# Nanobody variants against a bacterial haloacid dehalogenase

Target, a bacterial haloacid dehalogenase: MISKSVQFKNMGKKYKGLMVDLDDTLIKSQKMYDLATQHTALYVSKEYGIDSDDFFNVVNEKYKIISRTFPSTHTRHSRILVYRLALASLNIKYELSLLPKLEDMYWDYFLSHVQLYDGVIETFSILKKRGVKIAVVSDGDLSTRIRKVEAIGLIPYVDEVVASEEVIFEKPFSAIFTLALSRLGIEAHEAIMLGNNFKNDIRGAQLLGIRSGIFNPPFDANLIGQDMQSIIVPDFVINSYQDLLCEFGIKEKLLDKCP

Starting nanobody, numbered sequentially along the chain: QGQLVESGGGLVQPGGSLRLSCADAGDLISGYIIAWYRQAPGKERELVARIYGGGYTDYADFVKGRFTISRDNAKSTLYLQMNSLKPEDTAMYYCARETYRYRGGFEVDYWGQGTRVTVSA

Predicted starting complex, target first:
């Protein structure tokens, strides 16, 4: 009886969980950051009489300052902190309630207009039917991460949302990945990480022995990323979500077979 | 603001089909979340199907596989193709434009007037 060795070979690379980045992996976020900022800039321009392009540029400048002030922590993404600095630097007198109002306005616009990448729901539906657990692993505050998932219709398909707010340091630091594995109840060798950032998603997950793939990066083609002159090689590349099924050993298409 | 006007309701036999339409005279369908709701007598309005700004569609479990929501941006029209109709599908059907509020989740901005669908022998 060779059932143990045969079972092991027949199970092959059986992955039980998907860990997936949110922004620019599941949702098309890049242009929405600017559009949401422009939306708030138009409001501030109308209410306070300053040039909307000037406000837009100051907000983006202060975002960089906040990002550097809180390196590698979720606070670096805080819009309310950015608006506080922007308004102060422009010498605008305002009621304190304007700060949460601008943050809400920013996210209202973002969440009302953000788009899901093609094939995500279909792929996640199939993964879920096959018993694959899915965790969104995303830097930022938990509430906004969950609201993004809800706004794009992913709540029924996602088992966990893990935000860097729940740990000290953002990707590529290990804690957020370890927390995601714990919540899915799986080992590193049973998980796949999919993301769009070579340093944060690929390098971060690979350091824990998690098989990691890059999703169609907008400017870097292909198999190689850079981080402080280091080369980062993903375990696989996908350009459509249907290709992700192959990494889980699931075939939905006839002619194109998984390599 | 814009108007959402439903049409295509009527009487149909069990197993039959109907295609509901929702016309928007305004320029407010493109890029927004649009949905079909229904309300049976004595019940609350319930979501039937939703199409998201990016074109992704979602369905209530009770209609999955039987109904198809679609959007024609050129005509500013939303559709609900309803197949394999059951007596339980009898309701007023409403077109709704939704927005997602950061603090409130999905909210309906506009309700249509509704179109009646009756499924009976």
């Amino acid at each position: 009886m060779i059932s143990k060795s045969v079972q092991f070979k027949n199970m092959g690379k059986k992955y039980k969980g998907l860990m997936v980045d949110l922004d620019d992996t599941l949702i098309k976020s890049q242009k929405m950051y600017d559009l949401a900022t422009q939306h708030t800039a138009l409001y501030v321009s109308k209410e306070y009489g300053i040039d909307s392009d000037d406000f837009f540029n100051v907000v983006n400048e202060k975002y960089k300052i906040i990002s550097r002030t809180f390196p590698s922590t979720h606070t670096r993404h805080s819009r309310i902190l950015v608006y506080r600095l922007a308004l102060a630097s422009l010498n605008i007198k305002y009621e304190l309630s304007l700060l949460p109002k601008l943050e809400d306005m920013y996210w209202d616009y973002f969440l009302s207009h953000v788009q899901l990448y093609d094939g995500v729901i279909e792929t996640f539906s199939i993964l879920k039917k096959r018993g694959v657990k899915i965790a969104v692993v995303s830097d930022g505050d938990l509430s906004t991460r969950i609201r993004k998932v809800e706004a794009i219709g992913l709540i029924p398909y996602v088992d966990e949302v893990v935000a860097s707010e729940e740990v000290i340091f953002e990707k590529p630091f290990s804690a957020i990945f370890t927390l995601a594995l714990s919540r899915l109840g799986i080992e590193a060798h049973e998980a796949i990480m999919l993301g769009n950032n070579f340093k944060n998603d690929i390098r971060g997950a690979q350091l824990l022995g998690i098989r990691s793939g890059i999703f169609n990066p907008p400017f870097d083609a292909n198999l190689i990323g850079q981080d402080m002159q280091s080369i980062i090689v993903p375990d696989f590349v996908i350009n459509s979500y249907q290709d992700l099924l192959c990494e889980f050993g699931i075939k939905e298409k006839l002619l194109d077979k998984c390599p | 603001q814009g108007q959402l006007v439903e049409s295509g309701g009527g009487l149909v036999q069990p197993g039959g089909s109907l295609r509901l339409s929702c016309a928007d005279a305004g320029d407010l369908i493109s890029g927004y979340i649009i949905a079909w709701y229904r309300q049976a007598p004595g019940k609350e309005r319930e979501l039937v199907a939703r199409i998201y700004g990016g074109g992704y569609t979602d369905y209530a479990d009770f209609v999955k596989g039987r109904f198809t929501i679609s959007r024609d941006n050129a005509k500013s029209t939303l559709y609900l193709q309803m197949n394999s109709l059951k007596p339980e599908d009898t309701a007023m059907y409403y077109c709704a434009r939704e927005t997602y509020r950061y603090r409130g989740g999905f909210e309906v901005d506009y309700w249509g007037q509704g179109t009646r669908v009756t499924v009976s022998a």

All structures and binding outcomes here came from computation rather than experiment.

## CDR3 positions 103 and 106

Trial 1 made R103K in the starting design, the initial parent. The binder's R103 formed salt bridges with target E103 and D104, rested against D104, and lay near the like charge of target R147. Given R103K, the variant was expected to fall short of the parent in binding. Its pose was uncertain, but lysine kept the charge, so arginine's broad guanidinium group may have been better at spanning the two acids.

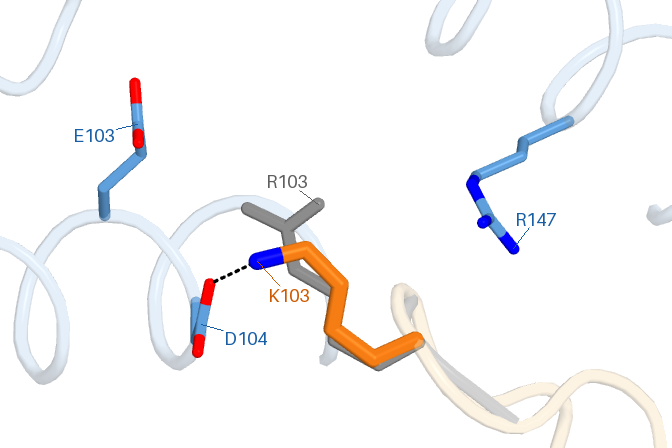
R103K beside target E103, D104 and R147, with the old side chain gray, the new one orange and target residues blue. Dashes in these pictures mark polar contacts in a single prediction; the text counts only contacts that most of the models share.

Trial 2, F106S, replaced a binder ring that lay against target E150. The variant was predicted to associate far less readily than the parent. It could not be placed reliably, but serine probably offered too little surface to replace the ring.

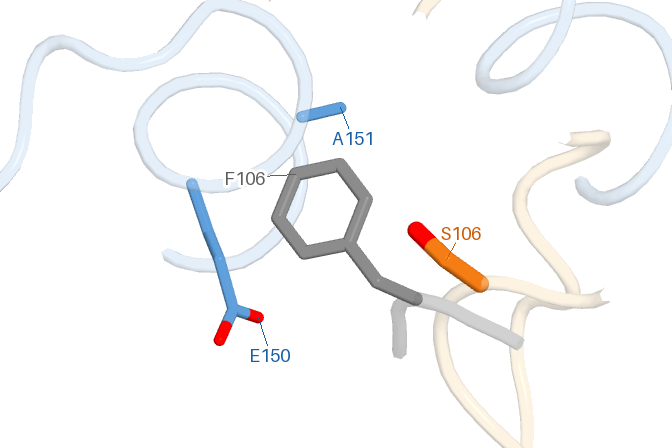
F106S with target E150 and A151.

Trial 3, R103Y, returned to the arginine paired with target E103 and D104. The binder's modelled hold was much weaker, and no dependable pose emerged. Tyrosine cannot form those salt bridges, which may explain why it cost more than lysine.

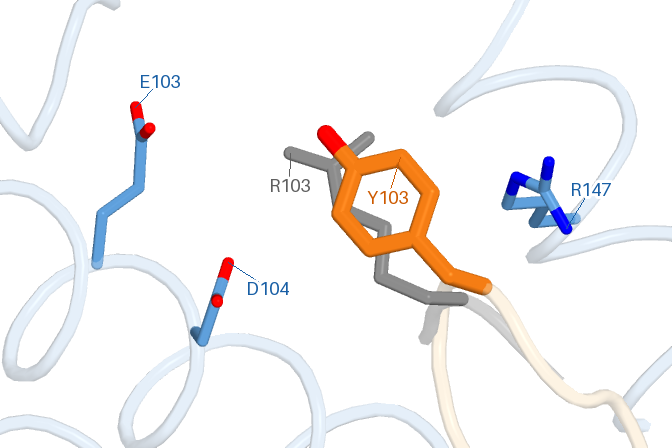
R103Y with target E103, D104 and R147.

Trial 4, F106L, put an aliphatic side chain where the ring met target E150. This variant was expected to fall well short of the parent in binding. Its contacts were unresolved, but hydrophobicity alone appeared insufficient here.

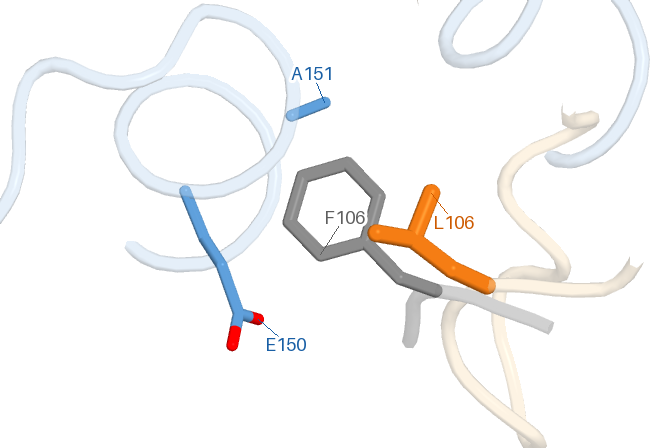
F106L with target E150 and A151.

Trial 5, F106N, exchanged the same ring beside target E150 for a small amide. Predicted association was far poorer than the parent's, again without a trustworthy pose. Together, the three replacements suggested a need for phenylalanine's broad, flat face.

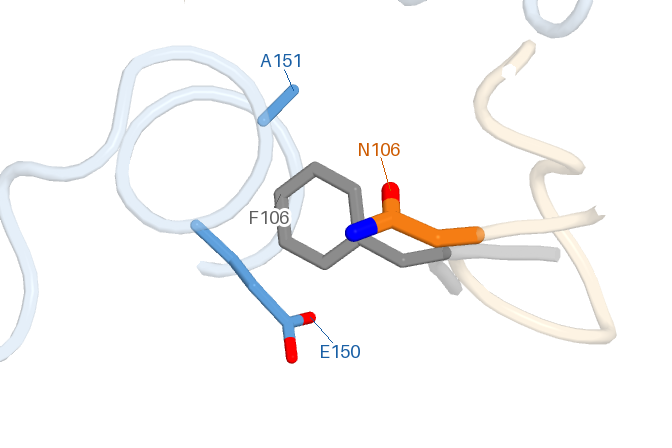
F106N with target E150 and A151.

## CDR2 positions 52 and 56

Trial 6, Y52A, trimmed a binder tyrosine that rested on target I152 and G153. The computed hold was weaker than the parent's. The new geometry was unclear, though alanine probably left that patch less well covered.

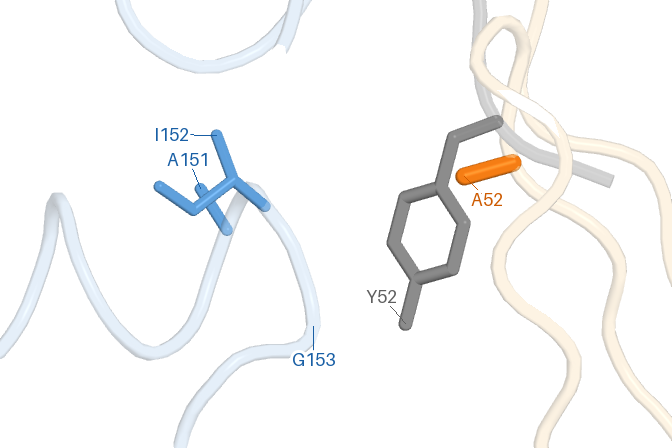
Y52A with target A151, I152 and G153.

Trial 7, Y56F, removed the hydroxyl from a binder tyrosine lying against target L116 and I121. The variant was expected to bind less well than the parent. No reliable pose was obtained, and the tyrosine's contacts did not explain why losing its hydroxyl mattered.

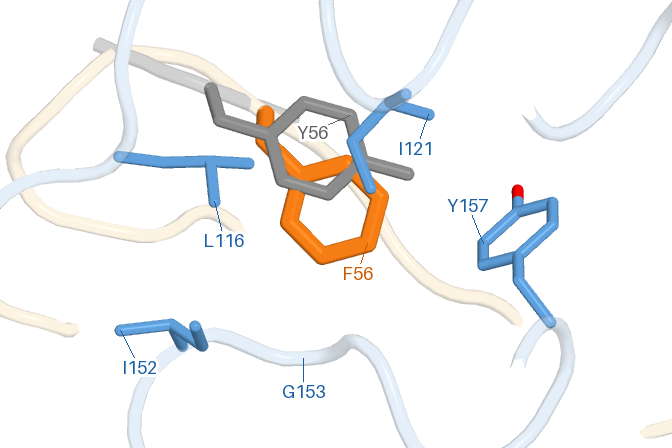
Y56F with target L116, I121, I152, G153 and Y157.

Trial 8, Y56A, removed the whole ring that touched target L116 and I121. The variant was predicted to associate far more readily, and it became the parent. A56 kept contact with target I121, gave up L116 and met G153. The ring may have been an obstruction, one that phenylalanine preserved, whereas a methyl group let CDR2 settle against the surface.

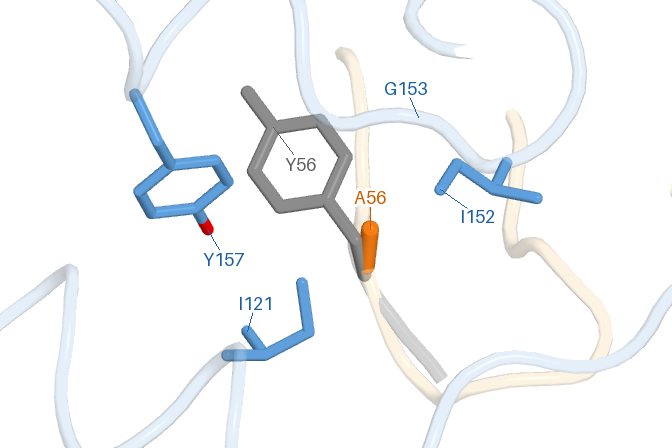
Y56A with target I121, I152, G153 and Y157, the old binder overlaid on the new pose.

## CDR3 positions 101 and 102, and CDR2 position 56

Trial 9, R101H, changed a binder arginine that only grazed target D108 in the Y56A parent. The modelled hold was weaker. H101 also just brushed D108, while binder R103 came close to the like charge of target R147. That repulsion may have contributed, as may placing a mostly neutral histidine near an acid.

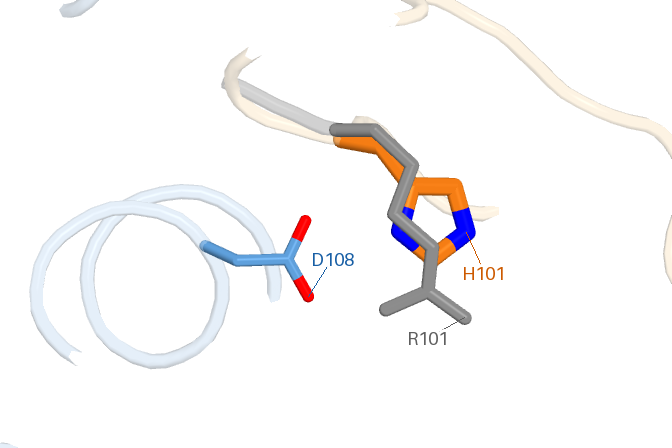
R101H with target D108.

Trial 10, A56M, lengthened the side chain nestled against target I121 and G153. Given this substitution, binding was expected to fall far below the parent's. The pose was uncertain, but the result fitted a shortage of room, since methionine, tyrosine and phenylalanine all trailed alanine.

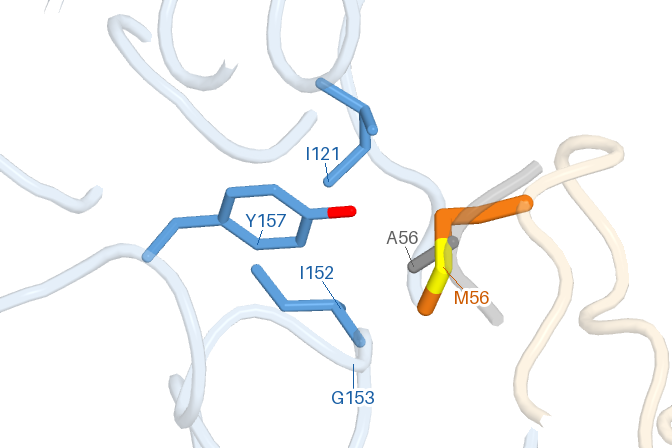
A56M with target I121, I152, G153 and Y157.

Trial 11, Y102W, enlarged a binder ring that touched target D104, W107, L111, T144 and R147 and hydrogen-bonded to T144. The variant was predicted to associate about as readily as the parent, and it was not carried forward. W102 lay against target E103, D104, W107 and L111, losing the T144 bond but retaining backbone hydrogen bonds to D108 and R147. The larger ring's new contact may have offset what was lost.

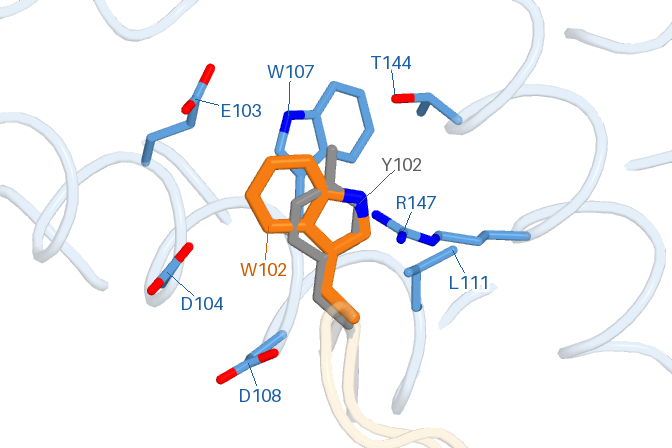
Y102W with target E103, D104, W107, D108, L111, T144 and R147.

## Along the target from D108 to Q115

Trial 12, T99I, altered a CDR3 threonine that made only glancing contact with target S112. The binder's predicted hold was stronger, and Y56A/T99I became the parent. I99 itself still scarcely reached S112, but binder Y100 gained a backbone hydrogen bond to that serine. The benefit therefore seemed indirect, with isoleucine perhaps favoring a loop shape that aligned its neighbor's backbone.

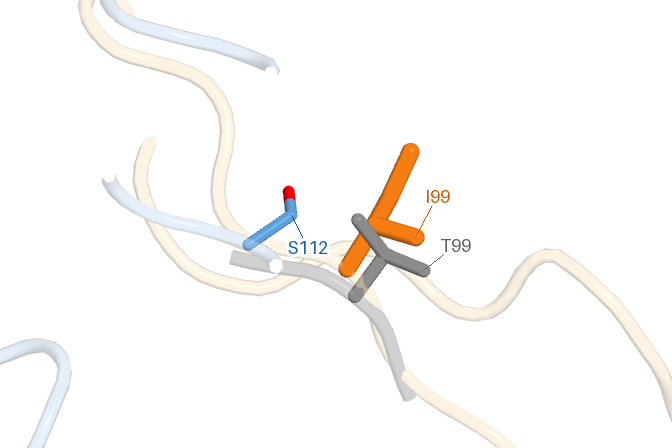
T99I with target S112.

Trial 13, G53N, added a side chain to a CDR2 position with no consistent target contact. The variant was expected to surpass the parent in binding, and it replaced that parent. N53 hydrogen-bonded to the backbone of target S112 and leaned against Q115. Elsewhere, binder G31 gained a backbone hydrogen bond to target H113, and binder F106 gained contact with target A151. An amide suits the exposed backbone groups near a helix end, and this anchor may have helped seat the other loops.

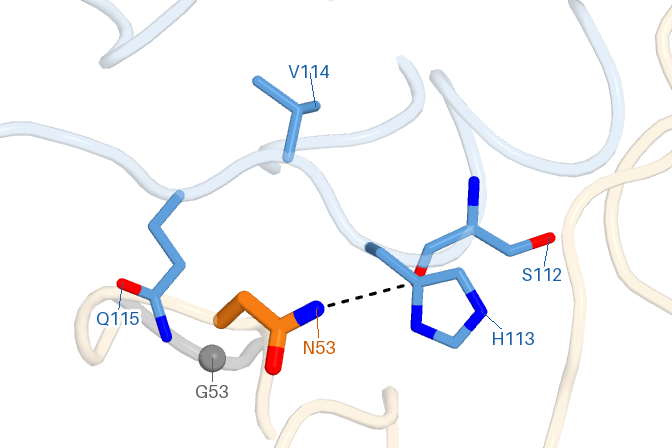
G53N with target S112, H113, V114 and Q115.

Trial 14, R101D, reversed the charge of a binder arginine that, in this parent, formed a salt bridge with target D108. The variant was predicted to associate far less readily, so R101 stayed. D101 put a negative charge close to D108, most likely turning attraction into repulsion. This agreed with the milder loss for histidine, although that trial had a different parent.

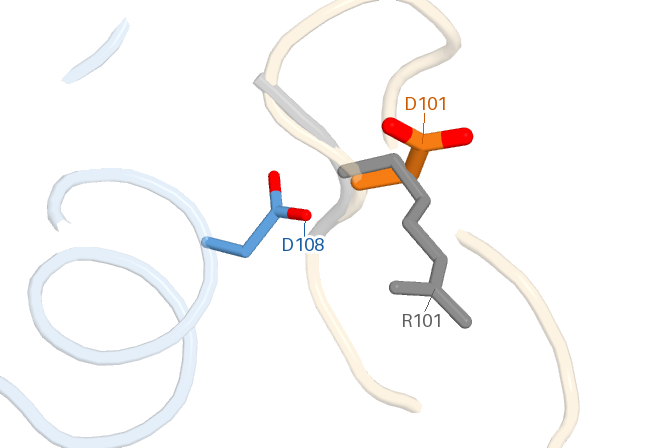
R101D with target D108.

## The whole interface

The best design was G53N/Y56A/T99I, predicted to bind far better than the start and modelled with a confident interface.

Its sequence: QGQLVESGGGLVQPGGSLRLSCADAGDLISGYIIAWYRQAPGKERELVARIYNGGATDYADFVKGRFTISRDNAKSTLYLQMNSLKPEDTAMYYCAREIYRYRGGFEVDYWGQGTRVTVSA

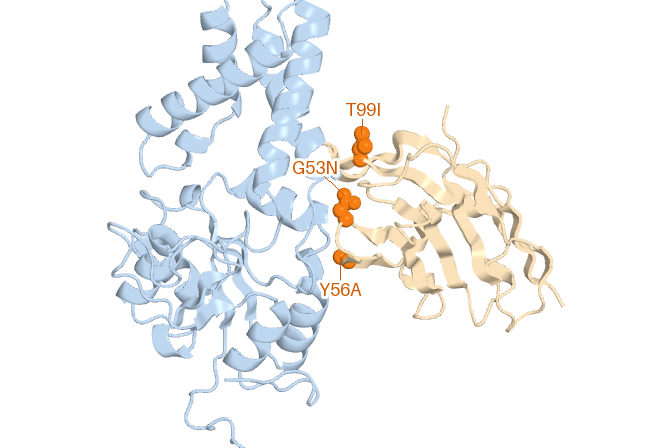
The whole G53N/Y56A/T99I complex, with the target pale blue, the binder pale orange and the substituted side chains as orange spheres.

The predictions favored a CDR3 that met the target's helices with positive charges and aromatic rings. Arginine was preferred at binder position 101, facing target D108, and at 103, facing target E103 and D104. Binder position 106 did best with phenylalanine against target E150 and A151, while 102 accepted tyrosine or tryptophan and 99 favored isoleucine over threonine. Binder Y100 touched target L111, R147, E150 and A151 and hydrogen-bonded to E150 and S112, but it was never varied. Nor were CDR1 residues G31 and Y32, which met target H113.

In CDR2, the predictions favored tyrosine at 52 over target A151 to G153, asparagine at 53 to reach the backbone of target S112, and a side chain as small as alanine at 56. Across the binder, they argued against bulk at 56, removing the ring at 52 or 106, replacing R103 even with lysine, and losing or especially reversing the positive charge at 101.